# Mutations in a minibinder against a DUF6362 domain-containing protein

The target was a DUF6362 domain-containing protein from Gammaproteobacteria.

Target sequence: MAKWTAEQVAQRFEECVTTLRKLPGERSLGYASYWPEIRYEPRELARQEPGPLRLKATPEQVTRMEETLSWISWVNRGERRLIWLRAYRTPWRAISRETGFPKTSAQRYWEGALLKIARRLAEEQVSA

Starting binder sequence: SNAQMENDDNGKMTPASRRRMRRILRILKVLMRLLREAIDTGKMSRRKTLAVIAGIKSGIHYDMPELPN

Predicted complex (target, then binder):
């Protein structure tokens, strides 16, 4: 990985969302049957499920997700929110409403956050 | 960076925010290791696997509580 672009950084966050969607949640085996267990103790959610879970995510996908998550500490809270909102493909209109920024400003701030990460990655790759 | 984005954190994370982020990332690192182990071995119980996954999603969504699963 000799060079990171803002686009490549954004794609890795989208990949994180894809990997997260491969992981089971309340709806993987019958959402309604889970709900009563969650209300009492969140950790007991799994008791209702038969046997070990079959996971669709691969170890490599988890490793890539872990690497991407390590970048989050390099940006501030507002920047992190923009990155995740876009990784989940939230429409810019909804982001503008949530943040109060005009759409073009939110897009510019989002891209700036990705560039901050990309620059940091370039610096760390040289030192590694 | 942009001045508008820095208003949320005073341009830099406060010491408390920085400590919280470091803690979240440490927890996520452990959970990711456990998840990889569950995928590789298949030996982790259903309950523990779901708890690990819920923890990962919670940590990622710390700033975004309304995000989908």
């Amino acid at each position: 990985m000799a060079k990171w672009t803002a686009e490549q950084v954004a794609q890795r966050f989208e990949e994180c969302v894809t990997t997260l969607r491969k992981l089971p949640g309340e709806r993987s085996l019958g959402y309604a049957s889970y709900w009563p267990e969650i209300r009492y103790e969140p950790r007991e959610l799994a008791r209702q499920e038969p046997g070990p879970l079959r996971l669709k995510a691969t170890p490599e996908q988890v490793t890539r997700m872990e690497e991407t998550l390590s970048w989050i500490s390099w940006v501030n809270r507002g920047e992190r929110r923009l990155i995740w909102l876009r990784a989940y493909r939230t429409p810019w209109r909804a982001i503008s409403r949530e943040t109060g920024f005009p759409k073009t400003s939110a897009q510019r701030y989002w891209e700036g956050a990705l560039l901050k990460i990309a620059r940091r990655l370039a610096e760390e790759q040289v030192s590694a | 960076s942009n001045a508008q984005m820095e208003n949320d954190d005073n341009g830099k994370m406060t010491p408390a925010s920085r400590r919280r982020m470091r803690r979240i990332l440490r927890i996520l690192k452990v959970l990711m290791r456990l998840l990889r182990e569950a995928i590789d071995t298949g030996k982790m119980s259903r309950r523990k696997t779901l708890a690990v996954i819920a923890g990962i999603k919670s940590g990622i969504h710390y700033d975004m509580p309304e995000l989908p699963n």

All structures and outcomes here were predicted by computation, and none was measured in an experiment.

1. The first round changed binder Met32 to Val, with the starting design as the reference. Met32 sat in the first helix, against target Val62, Met65, Glu66 and Leu69. Put simply, the mutation was predicted to make this binder stick far less tightly. Valine kept the other partners but lost Leu69, and the binder shifted. A short, beta-branched side chain probably filled this mostly nonpolar patch less well, and it is also less suited to a helix.

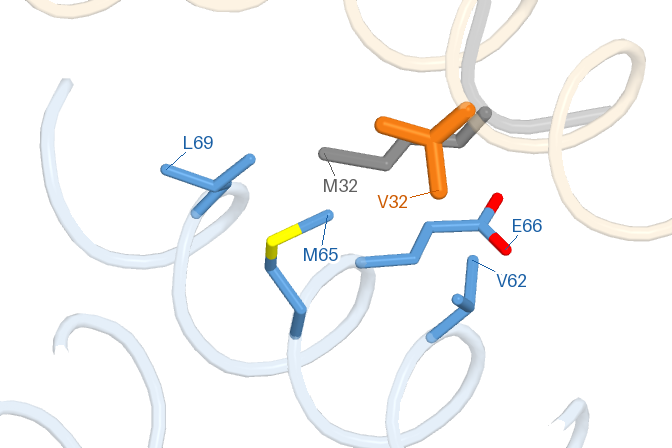
Binder Met32 to Val near target Val62, Met65, Glu66 and Leu69, with the old side chain gray, the new one orange and target residues blue. Dashes in these pictures mark polar contacts in a single prediction; only those that persist from model to model count as bonds in the text.

2. One turn along, binder Arg36 was changed to Leu. The arginine had rested on target Pro59 and Val62 and formed a salt bridge with target Glu66. Versus the reference, this variant was predicted to bind far worse. Its placement on the target was too uncertain to describe new contacts. Leucine cannot pair with a carboxylate, so loss of the salt bridge is a plausible cause.

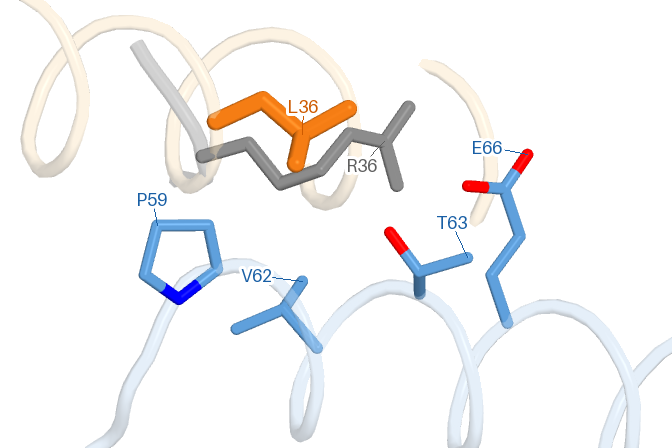
Binder Arg36 to Leu, overlaid on the reference pose, with target Pro59, Val62, Thr63 and Glu66.

3. Binder Asn69 to Arg altered the last residue of the chain, which had only grazed target Glu26. The variant's modelled engagement with the target remained about steady, and the reference was kept. The pose moved, but the arginine found no lasting partner, as might be expected at a mobile chain end.

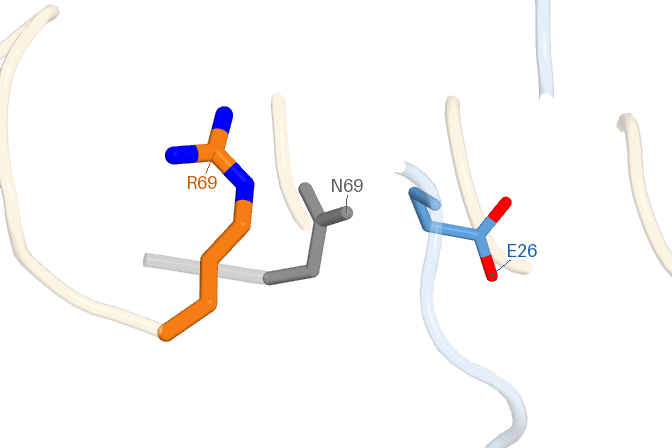
Binder Asn69 to Arg beside target Glu26.

4. In the second helix, binder His61 was changed to Ser. The histidine had leaned on target Tyr88 and hydrogen-bonded to it. For this variant, the predicted affinity held roughly steady, so His61 stayed. Serine made no stable contact, while in a shifted pose binder Lys57 gained a hydrogen bond to the backbone of target Pro24. Either the Tyr88 contact was worth little or the new bond made up for it.

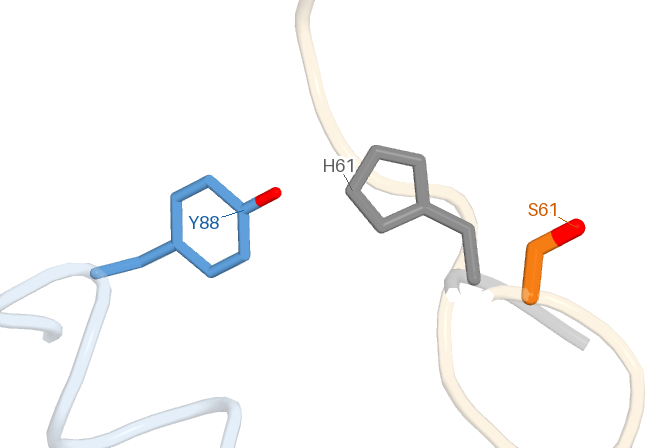
Binder His61 to Ser beside target Tyr88.

5. Binder Asp40 to Arg reversed a charge late in the first helix, where the aspartate had lain against target Pro59. Due to this mutation, the predicted interaction was reinforced, and the variant became the reference. Arginine only brushed Pro59, so direct contacts did not explain the gain. It may have helped to remove a negative charge from the helix's C-terminal end, where the helix dipole favors positive residues.

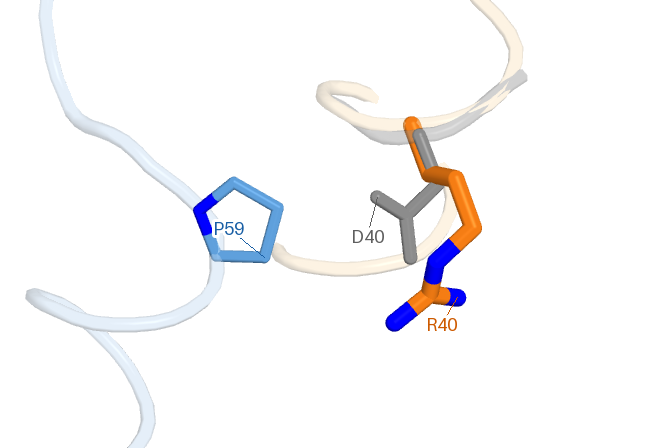
Binder Asp40 to Arg beside target Pro59.

6. With Arg40 carried forward, binder Arg46 was changed to Ser. This second-helix arginine had touched target Glu49 and Leu53, with a salt bridge to Glu49 and a hydrogen bond to the backbone of target Gly51. In short, the binder was predicted to stick about as before, and the mutation was not adopted. Serine kept the Gly51 bond and the Leu53 contact, and both it and binder Leu50 met target Pro50. The salt bridge therefore seemed dispensable.

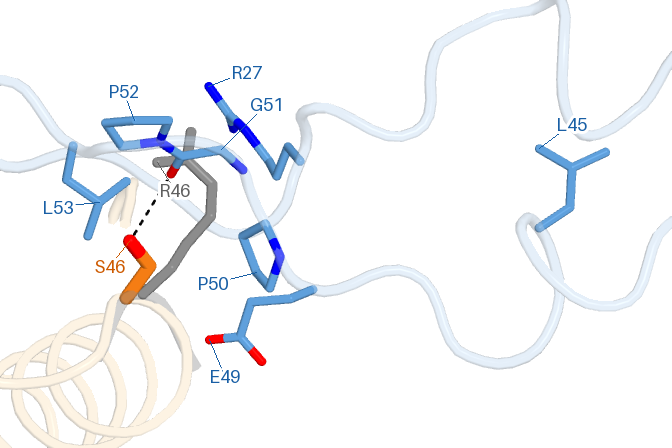
Binder Arg46 to Ser among target Glu49, Pro50, Gly51 and Leu53.

7. Binder Pro65 to Thr replaced a residue near the end of the second helix that had no consistent target contact. Compared with the reference, the variant was predicted to bind better, and it took over that role. In a shifted pose, threonine nestled against target Trp35, Arg80, Arg81 and Trp84, hydrogen-bonding to Trp84 and, through its backbone, to Arg80. Binder Lys57 and His61 also reached target Tyr40, and His61 met target Trp84, although binder Asp63 lost its salt bridges to target Arg77 and Arg80. Threonine offers a hydroxyl, a backbone NH and more freedom than proline, any of which may have enabled the new fit.

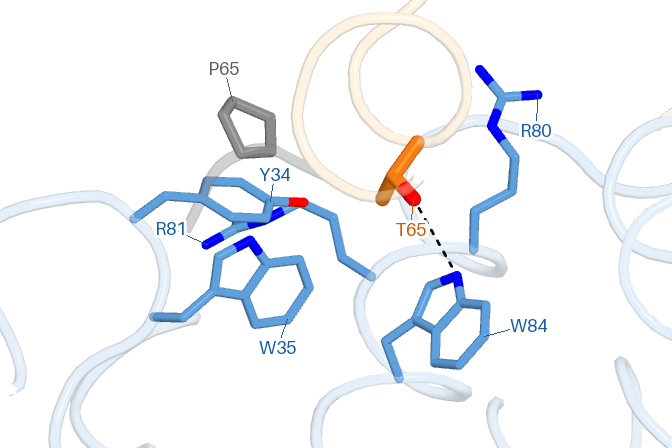
Binder Pro65 to Thr, with the earlier binder overlaid on the variant's pose, near target Trp35, Arg80, Arg81 and Trp84.

8. On the design carrying Arg40 and Thr65, binder Met5 was changed to Leu. From the N-terminal loop, Met5 had contacted target Gly78, Glu79, Leu82, Phe101 and Tyr109. The variant's computed engagement stayed much the same, and the reference stood. Leucine held none of those contacts reliably, which suggested that this loop contributed less than its many neighbors implied.

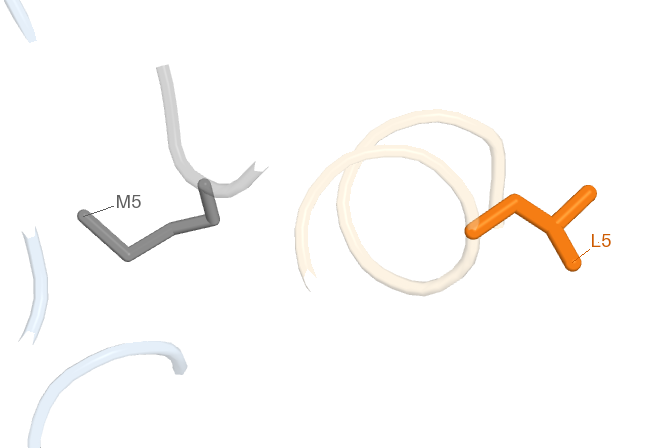
Binder Met5 to Leu, with the reference overlaid on the variant's pose and no target residue near enough to draw.

9. Binder Met32 to Asn revisited the first helix, where methionine now touched target Val62, Met65 and Glu66. The predicted affinity declined sharply, so Met32 was retained. Asparagine lost Met65, and the pose changed. Together with the valine result, this suggested that the site needed both length and nonpolar character.

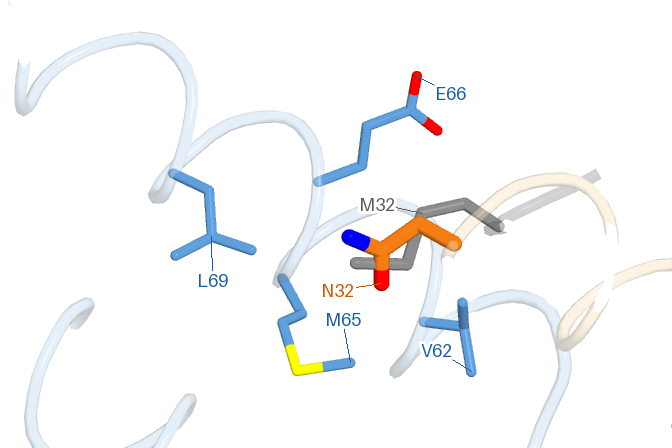
Binder Met32 to Asn near target Val62, Met65, Glu66 and Leu69.

10. Binder Ile53 was changed to Thr in the second helix, where isoleucine had sat against target Leu23 and Pro24. With this mutation the modelled interaction was undermined, and it was dropped. Threonine kept both contacts and added a hydrogen bond to the Pro24 backbone, but the pose shifted and binder His61 left target Tyr40 and Trp84. The new bond apparently did not repay the loss of hydrophobic surface.

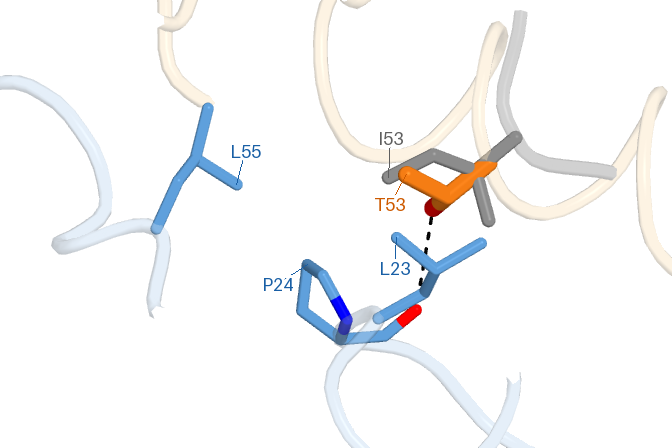
Binder Ile53 to Thr near target Leu23, Pro24 and Leu55.

11. A turn earlier, binder Leu50 was changed to Ile. The leucine had spanned target Pro24 and Leu53. Put simply, the binder was expected to stick less tightly, and Leu50 stayed. Isoleucine reached only Leu53, and binder His61 again came off target Trp84. The two side chains are isomers, so the likely issue was shape, with branching nearer the backbone leaving Pro24 out of reach.

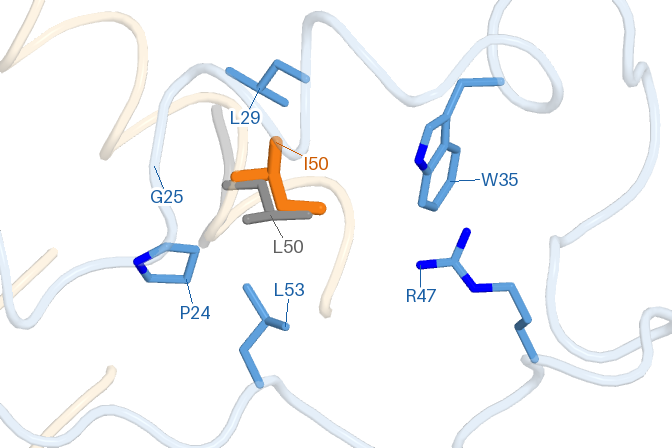
Binder Leu50 to Ile near target Pro24, Gly25, Trp35 and Leu53.

12. Binder Ala3 to Val enlarged an N-terminal loop residue with no regular partner on the target. Versus the reference, it was predicted to bind about equally well and was not carried forward. Valine found no regular partner either. Contacts from binder Lys57 and His61 to target Tyr40, and from binder Tyr62 to target Tyr31, disappeared without evident cost, so they were probably marginal.

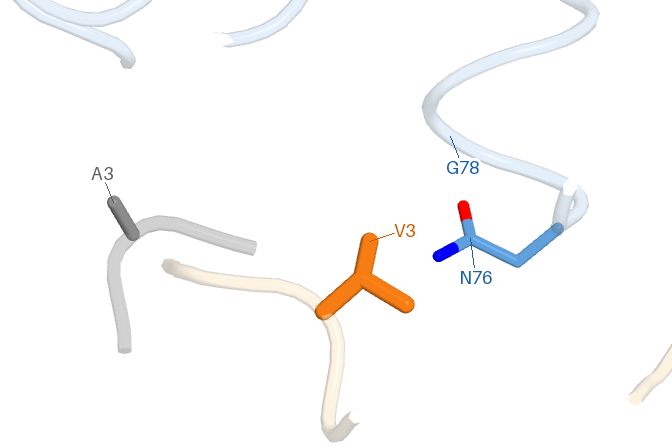
Binder Ala3 to Val, with the reference overlaid on the variant's pose, near target Asn76 and Gly78.

13. Binder Glu66 to Lys reversed a charge at the end of the second helix. The glutamate had touched and hydrogen-bonded to target Tyr34 and formed a salt bridge with target Arg81. Predicted engagement remained roughly level, leaving the reference in place. Lysine gave up those interactions and only skimmed target Arg77 and Arg80. Polar pairs at an interface edge compete with water, which may be why these counted for little.

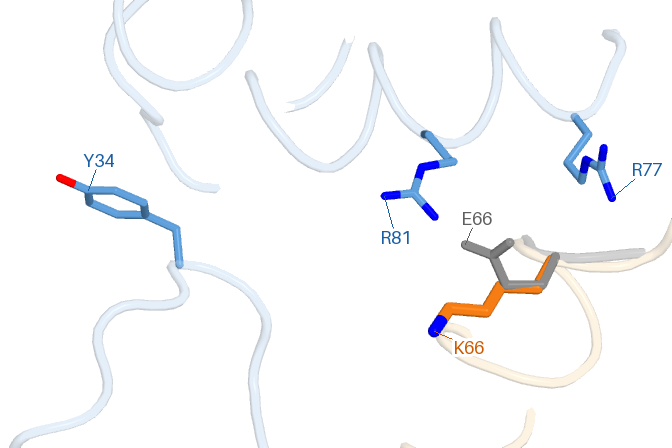
Binder Glu66 to Lys near target Tyr34, Arg77 and Arg81.

14. In the C-terminal loop, binder Pro68 was changed to Leu. The proline had made only glancing contact with target Arg77 and Arg80. For this variant the computed affinity declined, and proline was kept. Leucine's backbone gained a hydrogen bond to Arg80, and the contacts lost elsewhere matched those lost harmlessly in round 12. Contacts thus did not explain the result, though proline's rigidity may have steadied the tail.

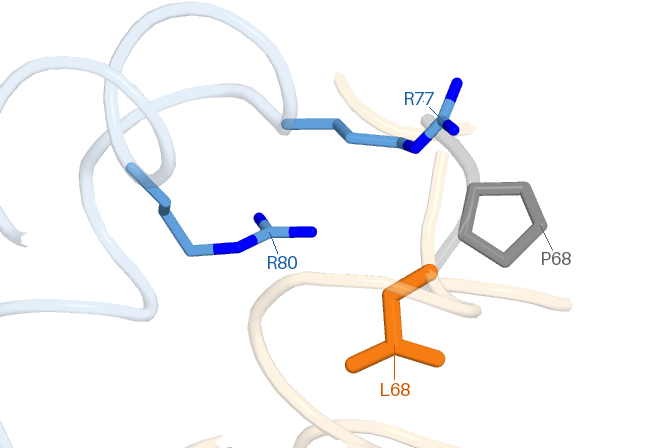
Binder Pro68 to Leu beside target Arg77 and Arg80.

15. Binder Ile53 to Arg put a long, charged side chain where isoleucine had covered target Leu23 and Pro24. Due to this mutation, the predicted interaction was severely undermined, and Ile53 stayed. Arginine lay along target Leu23, Pro24 and Gly25 and hydrogen-bonded to the target backbone at Leu20, Leu23 and Pro24. The binder moved, and its Arg46 lost bonds to the backbone of target Glu49 and Gly51. As with threonine, added hydrogen bonds seemed a poor trade for a fitted nonpolar side chain, and partly burying a charge probably raised the cost.

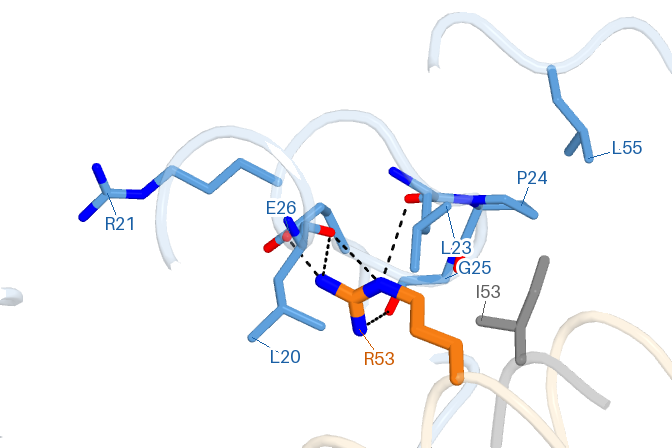
Binder Ile53 to Arg among target Leu20, Leu23, Pro24 and Gly25.

16. Binder Met5 to Phe placed a ring at the loop position that touched target Gly78, Glu79, Leu82, Phe101 and Tyr109. In plain terms, the binder was predicted to stick much as before, and the reference did not change. Phenylalanine retained Gly78, Leu82 and Phe101. Methionine, leucine and phenylalanine fared alike despite different contacts, again suggesting a minor role for this position.

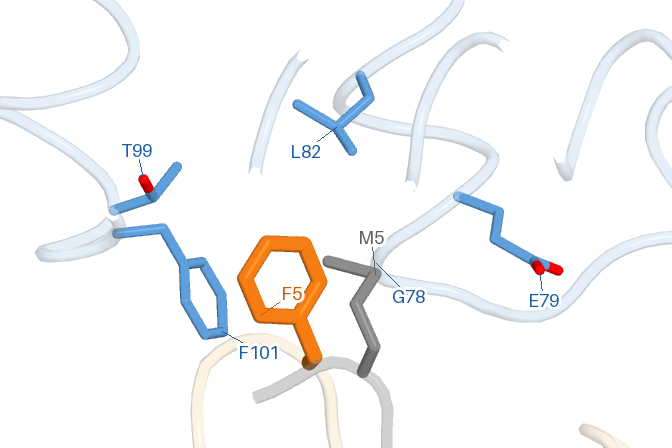
Binder Met5 to Phe, with the reference overlaid on the variant's pose, near target Gly78, Glu79, Leu82 and Phe101.

17. Binder His61 was changed to Phe. In the reference, histidine hydrogen-bonded to target Tyr40 and Tyr88 and rested against target Trp84 and Tyr88. Against that design, the variant was modelled to bind about as well, so histidine remained. Phenylalanine kept the packing, added target Leu20, Trp35 and Ile38, and bonded to Trp35 through its backbone. The wider nonpolar contact may have balanced the lost side-chain bonds, although the earlier serine result suggested a position that was simply tolerant.

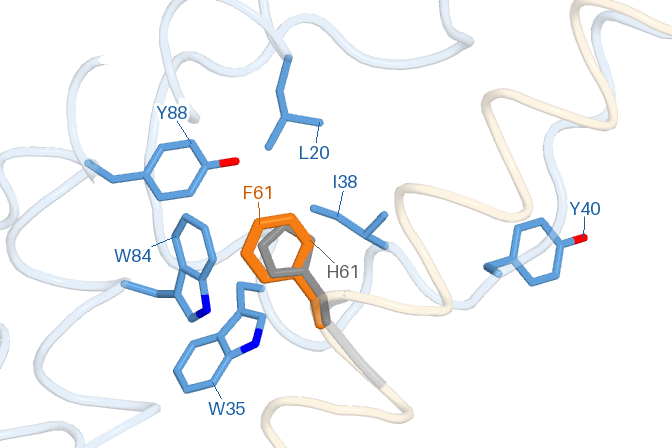
Binder His61 to Phe among target Leu20, Trp35, Ile38, Tyr40, Trp84 and Tyr88.

18. Binder Lys29 to Phe altered a first-helix residue that had lightly touched target Glu66. The variant's predicted engagement faded greatly, and it was set aside. The ring pressed against target Glu66 and Ser70 and the pose shifted, with binder Met32 regaining target Leu69 while binder His61 lost target Trp84. The bulky ring may have disturbed the seating of the helices, and it also removed a positive charge near an acidic residue.

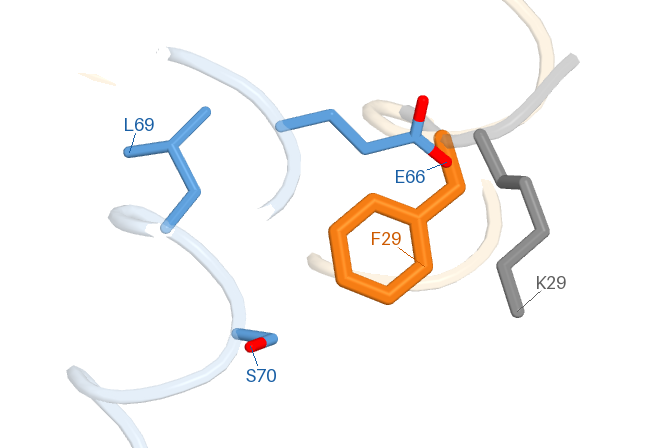
Binder Lys29 to Phe near target Glu66, Leu69 and Ser70.

The best design overall carried Asp40 to Arg and Pro65 to Thr. It had a confidently modelled interface and was predicted to bind far better than the start.

Final binder sequence: SNAQMENDDNGKMTPASRRRMRRILRILKVLMRLLREAIRTGKMSRRKTLAVIAGIKSGIHYDMTELPN

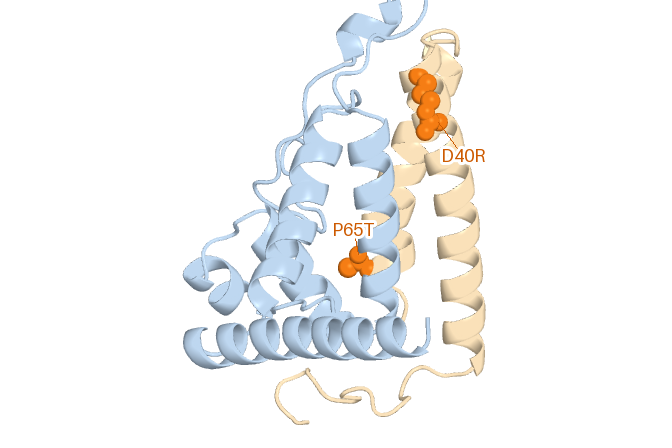
The whole final complex, with the target pale blue, the binder pale orange and the side chains of binder Arg40 and Thr65 as orange spheres.

For this target, the predictions favored well-fitted nonpolar side chains on both binder helices: a long methionine at 32 against target Val62 and Met65, leucine at 50 between target Pro24 and Leu53, and isoleucine at 53 over target Leu23 and Pro24. They also favored keeping binder Arg36 and Lys29 near target Glu66, along with arginine over aspartate at binder position 40. Toward the binder's C-terminus, they preferred threonine at 65, facing target Trp84 and Arg80, and proline at 68. Binder positions 3, 5, 46, 61, 66 and 69 tolerated the substitutions tried. The predictions argued against shortening the binder's side chain at 32, moving the branch at 50, adding polarity at 53 even for extra hydrogen bonds, and replacing the positive residues at 29 or 36 with hydrophobic ones.